# Mutating a nanobody against ribosomal protein bS16

The target was small ribosomal subunit protein bS16 from *Syntrophomonas wolfei* subsp. *wolfei*.

Target sequence: MATRIRLRRMGAKKSPFYRLVVADSRYPRDGRFIEELGYYNPSTTPATVKIDEEKALKWLASGAKPSDTARSLLQKQGIMARFAEIRK

Starting nanobody, numbered sequentially along the chain: QVQLQESGGGLVQAGGSLRLSCAASGSVDSDDRFGWYRQAPGKQRELLASIIFEELLFYADSVKDRFTISRDNAKNTVYLQINSLKPEDTAVYYCNSEVLTYGGENPQYWGQGTQVTVSS

In silico complex, binder last:
Amino acid sequence: MATRIRLRRMGAKKSPFYRLVVADSRYPRDGRFIEELGYYNPSTTPATVKIDEEKALKWLASGAKPSDTARSLLQKQGIMARFAEIRK
Amino acid sequence: QVQLQESGGGLVQAGGSLRLSCAASGSVDSDDRFGWYRQAPGKQRELLASIIFEELLFYADSVKDRFTISRDNAKNTVYLQINSLKPEDTAVYYCNSEVLTYGGENPQYWGQGTQVTVSS
Repeated sequence: MATRIRLRRMGAKKSPFYRLVVADSRYPRDGRFIEELGYYNPSTTPATVKIDEEKALKWLASGAKPSDTARSLLQKQGIMARFAEIRK
Repeated sequence: QVQLQESGGGLVQAGGSLRLSCAASGSVDSDDRFGWYRQAPGKQRELLASIIFEELLFYADSVKDRFTISRDNAKNTVYLQINSLKPEDTAVYYCNSEVLTYGGENPQYWGQGTQVTVSS
């Protein structure tokens, strides 16, 4: 089972809200996901990013692969650095 | 440090279009959030559109049918195409960049603004 961490678009077209989710790469159809890790709300200034660090670290440790955009958010939130520390 | 320079504003008749540009230089990352804002006299500055990379887009309801944000990462330039302009769109338009950091204390950088004036 290949597991991915990716952003899932929610809400109105052109006025979206983004959720950071864990999903099976074999989910082919409607964007089903296993677990929510957090969100990015682009409508605020400054922008709001909330990620549950414990959940994110758990899934990263299990081998979940973040998309480029998800990795960037995780890195800017310090989670990728924390994950690297845990794996030493 | 990021430096932002807007261009493309001016005087245009109602129904017209302009393409605003924001050239970014300095410590710019491709995954920084870029936004376009405007401020009319006596009003609060309002977010119109934002973009991360070329895919995490947002538009305010008031402009979502008429404005399009885009980004050329090779040129570190963000664009706002503003169509079907109305006199109510008259404002100073600002480009903004924001670094999404841990804890939500996001450094922000602003351009000097470009005036858009829409005549009836």

Every structure and binding outcome described here was predicted by computer rather than measured.

## Step 1: Y102R

The Y102R variant was predicted to bind better than the starting nanobody. In CDR3, Y102 had rested against target Q77 and shared a backbone hydrogen bond with target K76. Arginine lost that bond but kept the Q77 contact and formed a salt bridge with target E53. The new charge pair probably explained the gain, and this variant became the working design.

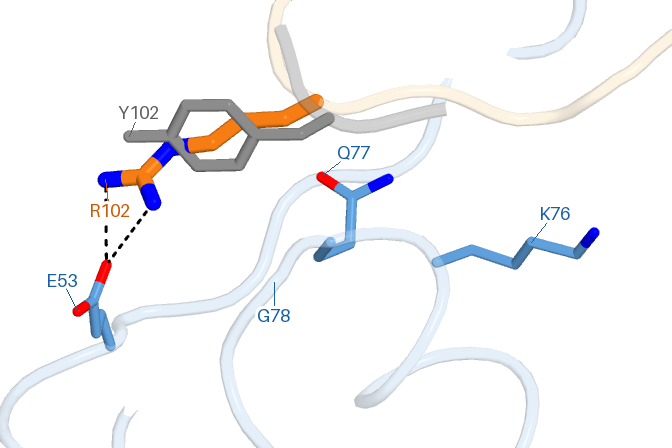
Y102R beside target E53, K76, Q77 and G78, with the old side chain gray, the new one orange and target residues blue. The close-ups each come from a single predicted structure, whose polar contacts are dashed; a bond that most other predictions lack is treated as absent in the text.

## Step 2: E98I

In predicted binding, E98I fell far short of the working design. E98, in CDR3, had touched target P46 and A47 and hydrogen-bonded to the A47 backbone. An isoleucine side chain cannot make that bond, which may be why the variant had no reliable binding pose. Glutamate stayed.

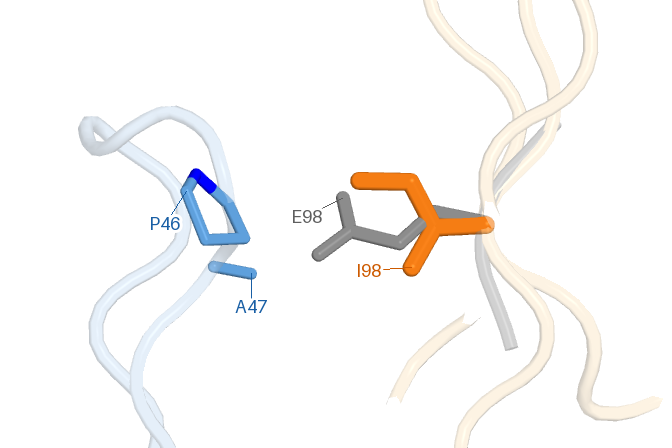
E98I overlaid on the earlier pose, near target P46 and A47.

## Step 3: L56Y

Following L56Y, the complex showed severely impaired binding in the prediction. CDR2's L56 had nestled among target L7, Y18, Y40 and T69, whereas the variant could not be placed with confidence. Tyrosine was probably too bulky or too polar for this largely hydrophobic patch, and leucine was kept.

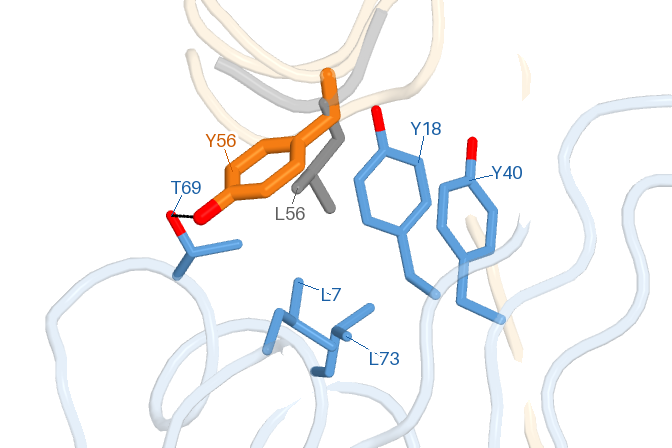
L56Y among target L7, Y18, Y40, T69 and L73.

## Step 4: D32E/R102G

The computed consequence of D32E/R102G was a loss in binding. D32 in CDR1 had formed a salt bridge with target K76, and R102 another with target E53. The mutations lengthened one side chain and removed the other, leaving no trustworthy pose. Either could have been responsible, and both were dropped.

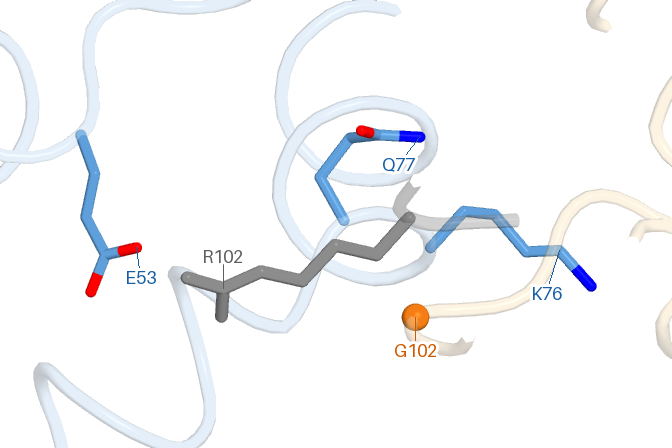
R102G overlaid on the earlier pose, near target E53, K76 and Q77.

## Step 5: F58G

Compared with the working design, F58G produced much looser predicted binding. The ring of F58, in CDR2, had covered target P16, P42 and S43. Glycine offers no such surface and makes the backbone more flexible, either of which could explain why no dependable pose emerged. Phenylalanine stayed.

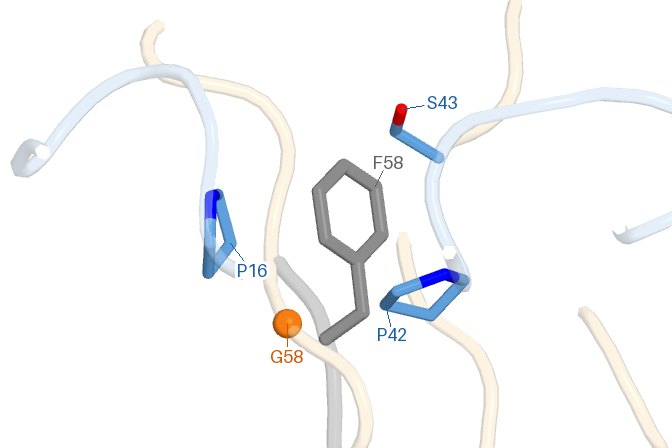
F58G overlaid on the earlier pose, near target P16, P42 and S43.

## Step 6: F53Y

For the F53Y variant, the modelled interface was weaker. The binder's F53, in CDR2, had leaned on the target's helical residues T69 and S72. Tyrosine adds only a hydroxyl, yet the pose became uncertain, perhaps because that group lacked room or a partner. The mutation was discarded.

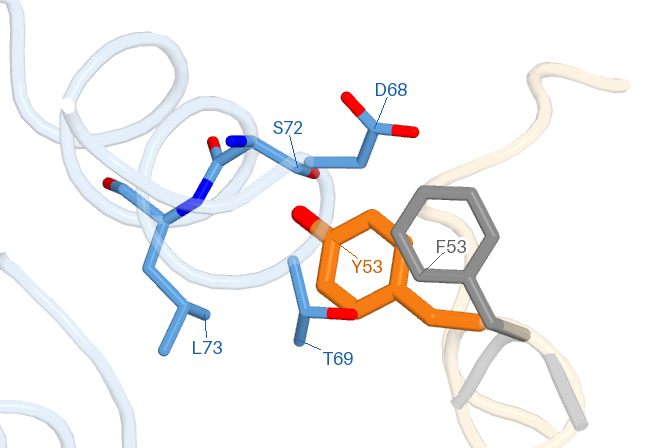
F53Y overlaid on the earlier pose, near target D68, T69, S72 and L73.

## Step 7: L57R/L100T

L57R/L100T was predicted to underperform the working design by a wide margin. L57 in CDR2 had hydrogen-bonded through its backbone to target Y18, while L100 in CDR3 had touched target V49. With both leucines replaced by more polar residues, no convincing pose remained. Their effects could not be separated, and neither mutation was kept.

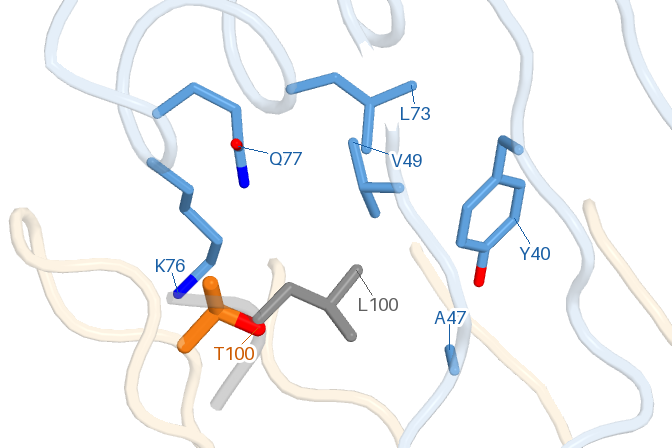
L100T with target Y40, A47, V49, L73, K76 and Q77.

## Step 8: I52L

After I52L, the complex showed improved predicted binding. Both side chains at this CDR2 position lay against target Y40, and the differences appeared elsewhere. Binder F53 gained contact with target L73 and K76, while binder D31 lost its contacts with target S72 and its salt bridge to K76. Moving the side chain's branch point may have let CDR2 settle closer to the target helix. L52 joined the working design.

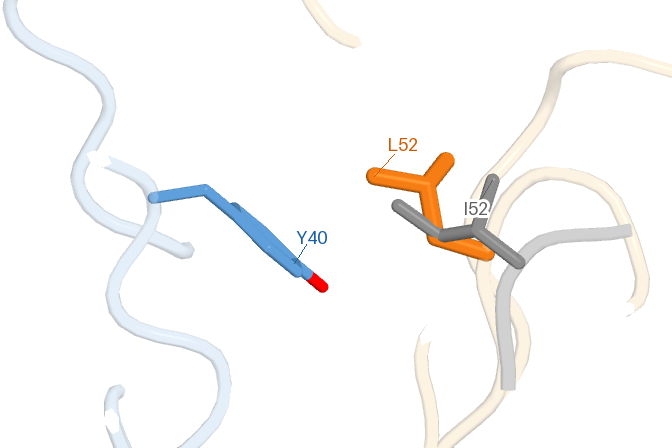
I52L beside target Y40.

## Step 9: R33K/F58Y

For R33K/F58Y, the predicted effect on complex formation was a large loss. R33, in CDR1, had hydrogen-bonded to target Y40 and to the backbone of target P42 and T44, on the loop that binder F58 also touched. The variant docked differently: K33 paired with target D68 and touched T69, while Y58 met target Q75. These contacts apparently did not replace the old ones, and the pair was dropped with neither mutation singled out.

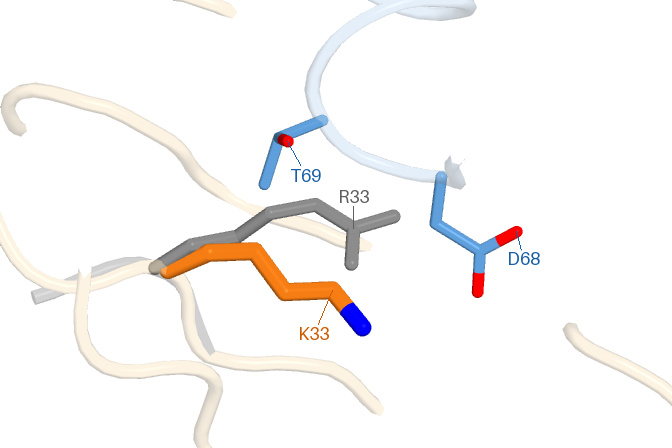
R33K near target D68 and T69, with the old binder overlaid on the new pose.

## Step 10: R102E

Relative to the working design, R102E gave looser computed binding. R102 had paired with target E53, though it also sat near the positive charge of target R82. Glutamate ended up in a different pose, touching target M10 and making a backbone hydrogen bond to target R8. Losing the attraction to E53 seemed to outweigh any relief near R82, and arginine stayed.

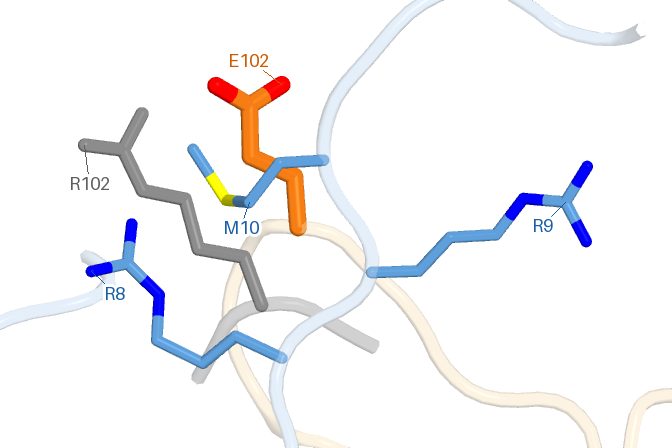
R102E near target R8, R9 and M10, with the old binder overlaid on the new pose.

## Step 11: R33P

The R33P variant was expected to bind worse. Proline gave up arginine's hydrogen bonds and found no lasting contact of its own. The pose shifted, separating binder F53 from target K76 and breaking the backbone hydrogen bond from binder T101 to target Q77. Proline's constrained backbone may have distorted CDR1, and it was not carried forward.

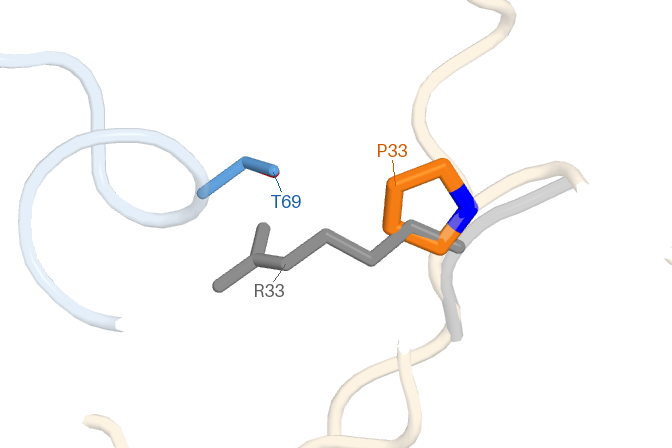
R33P near target T69, with the old binder overlaid on the new pose.

## Step 12: N106K

N106K trailed far behind the working design in predicted binding. N106, in CDR3, had rested on target P46, but the lysine variant had no reliable placement. A long, charged side chain may have fitted poorly there, although that contact alone hardly explained so large a loss. Asparagine was retained.

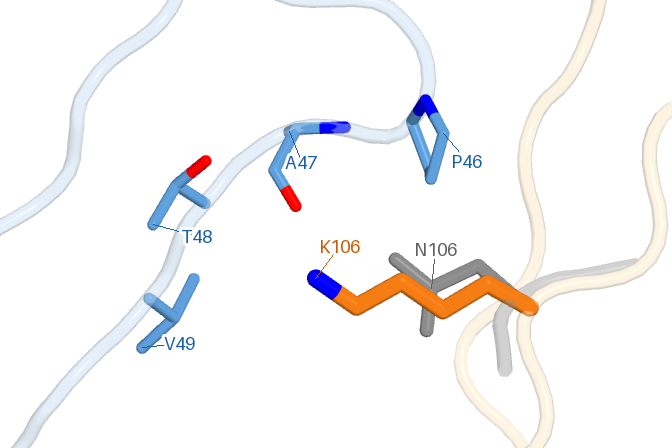
N106K overlaid on the earlier pose, near target P46, A47, T48 and V49.

## Step 13: L52T

Following L52T, modelled binding was impaired. Threonine touched target Y40, as leucine had, and added a hydrogen bond to it, while binder L100 also reached that ring. However, binder F53 lost target K76 and binder F58 lost target P16. Leucine's shape seemed more valuable than the extra bond, and L52 stayed.

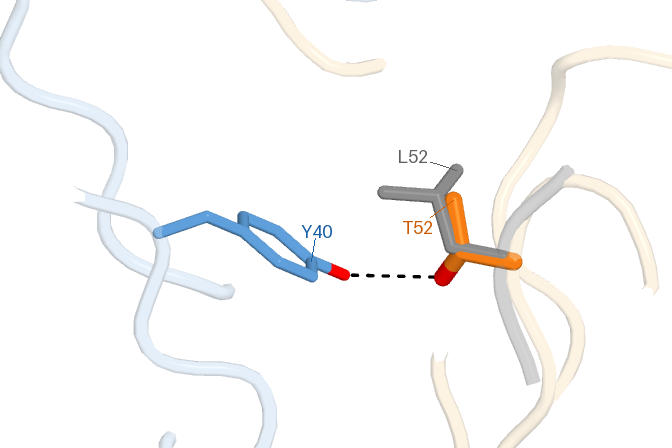
L52T beside target Y40.

## Step 14: L100Q

The predicted result of L100Q was a large loss in binding. L100 had only grazed target A47 and K76 in the working design, so its contacts did not explain why glutamine left the pose unresolved. Leucine, which was kept, may have helped hold CDR3 in shape.

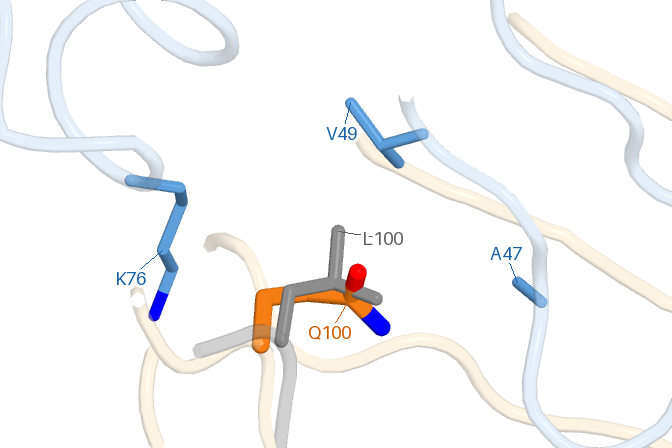
L100Q overlaid on the earlier pose, near target A47, V49 and K76.

## Step 15: F53V/F58M

Against the working design, F53V/F58M produced looser predicted binding. M58 preserved the contacts with target P16, P42 and S43. V53 merely brushed target T69 and S72, where phenylalanine had also reached L73 and K76. Binder D31 regained its bonds to target S72 and K76, but binder R33 lost its bond to target T44, and binder E55 its packing against target T69. The smaller side chain at 53 was a plausible but unproven cause, and both mutations were dropped.

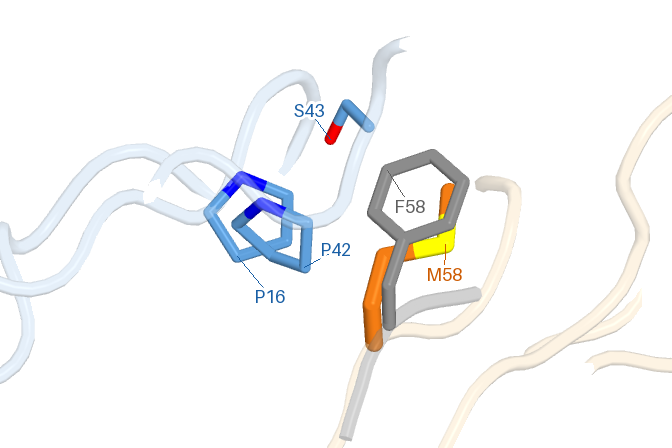
F58M with target P16, P42 and S43.

## Step 16: R102N

For R102N, the computed interface was weaker. Short, neutral asparagine could not keep the salt bridge to target E53 and instead hydrogen-bonded to target R8 in a shifted pose. Binder D31 and F53 both came away from target K76, and binder R33 lost its bond to target T44. Arginine again appeared to help anchor CDR3, and it stayed.

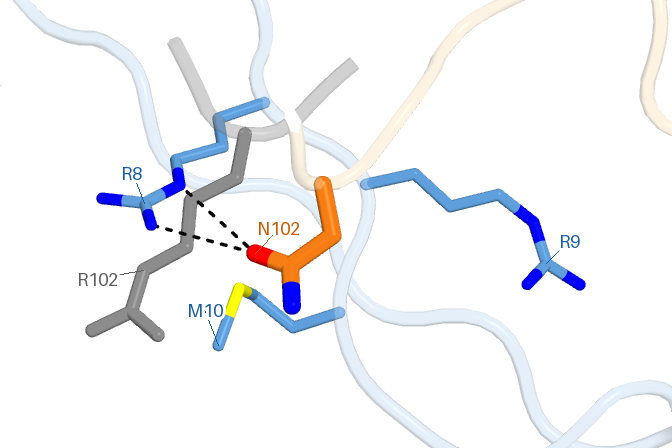
R102N near target R8, R9 and M10, with the old binder overlaid on the new pose.

## Step 17: S50Y/R102Y

S50Y/R102Y greatly underperformed the working design in predicted binding. S50, in CDR2, had only skimmed target P42, and a bulky ring may have crowded that spot. Restoring Y102 also removed the charge that paired with target E53. No credible pose remained to help divide the blame, and neither mutation was kept.

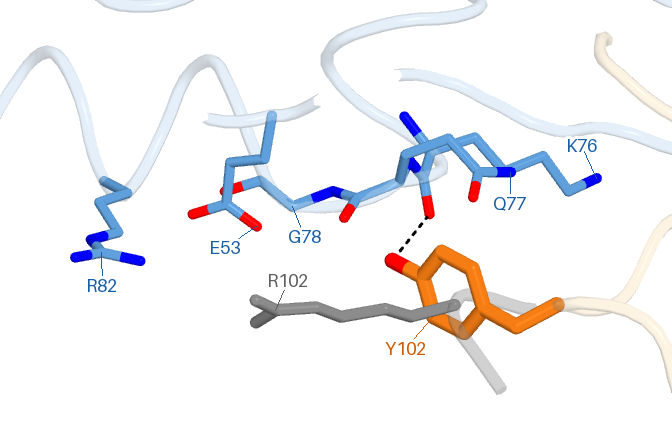
R102Y with target E53, K76, Q77, G78 and R82.

## Step 18: D31L/R33L

Following D31L/R33L, the complex showed improved predicted binding. In CDR1, D31 had touched target K76, whereas L31 made no consistent contact. L33 gave up arginine's hydrogen bonds and only lightly met target Y40 and A47. Meanwhile, binder D32 gained packing against target K76, and binder D29 lost its salt bridge to that lysine. These contacts did not readily explain the gain, and neither mutation could be credited alone. Both entered the working design.

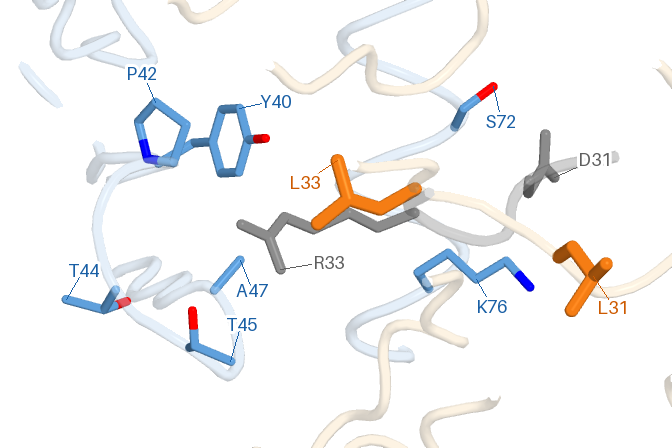
D31L and R33L with target Y40, P42, T44, T45, A47, S72 and K76.

## The final design: D31L/R33L/I52L/Y102R

The best design carried D31L/R33L/I52L/Y102R. It was predicted to bind far better than the starting nanobody, with moderate confidence in the modelled interface.

Final sequence: QVQLQESGGGLVQAGGSLRLSCAASGSVDSLDLFGWYRQAPGKQRELLASILFEELLFYADSVKDRFTISRDNAKNTVYLQINSLKPEDTAVYYCNSEVLTRGGENPQYWGQGTQVTVSS

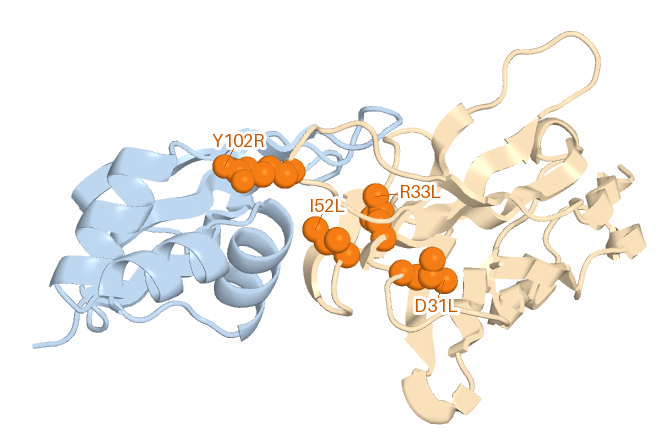
The final complex, with the target pale blue, the binder pale orange and side chains that differ from the start as orange spheres.

## What this target wants from a binder

The predictions favored closely fitted hydrophobic side chains in CDR2. Binder L52 lay on target Y40, and binder L56 among target L7, Y18, Y40 and T69. Phenylalanine was preferred at 53, against the target helix bearing S72, L73 and K76, and at 58, over the target loops around P16 and P42.

Around that core, the favored designs had complementary charges, with binder R102 facing target E53 and binder D32 facing target K76. They also kept binder E98 bonded to the backbone of target A47, asparagine at 106 beside target P46, and leucine at 100. Leucines at 31 and 33 were favored as a pair, so the hydrogen bonds of binder R33 appeared dispensable.

The predictions argued against tyrosine at binder positions 53 or 56, glycine at 58, proline at 33, threonine at 52, isoleucine at 98, glutamine at 100, lysine at 106, and giving up the positive charge at 102.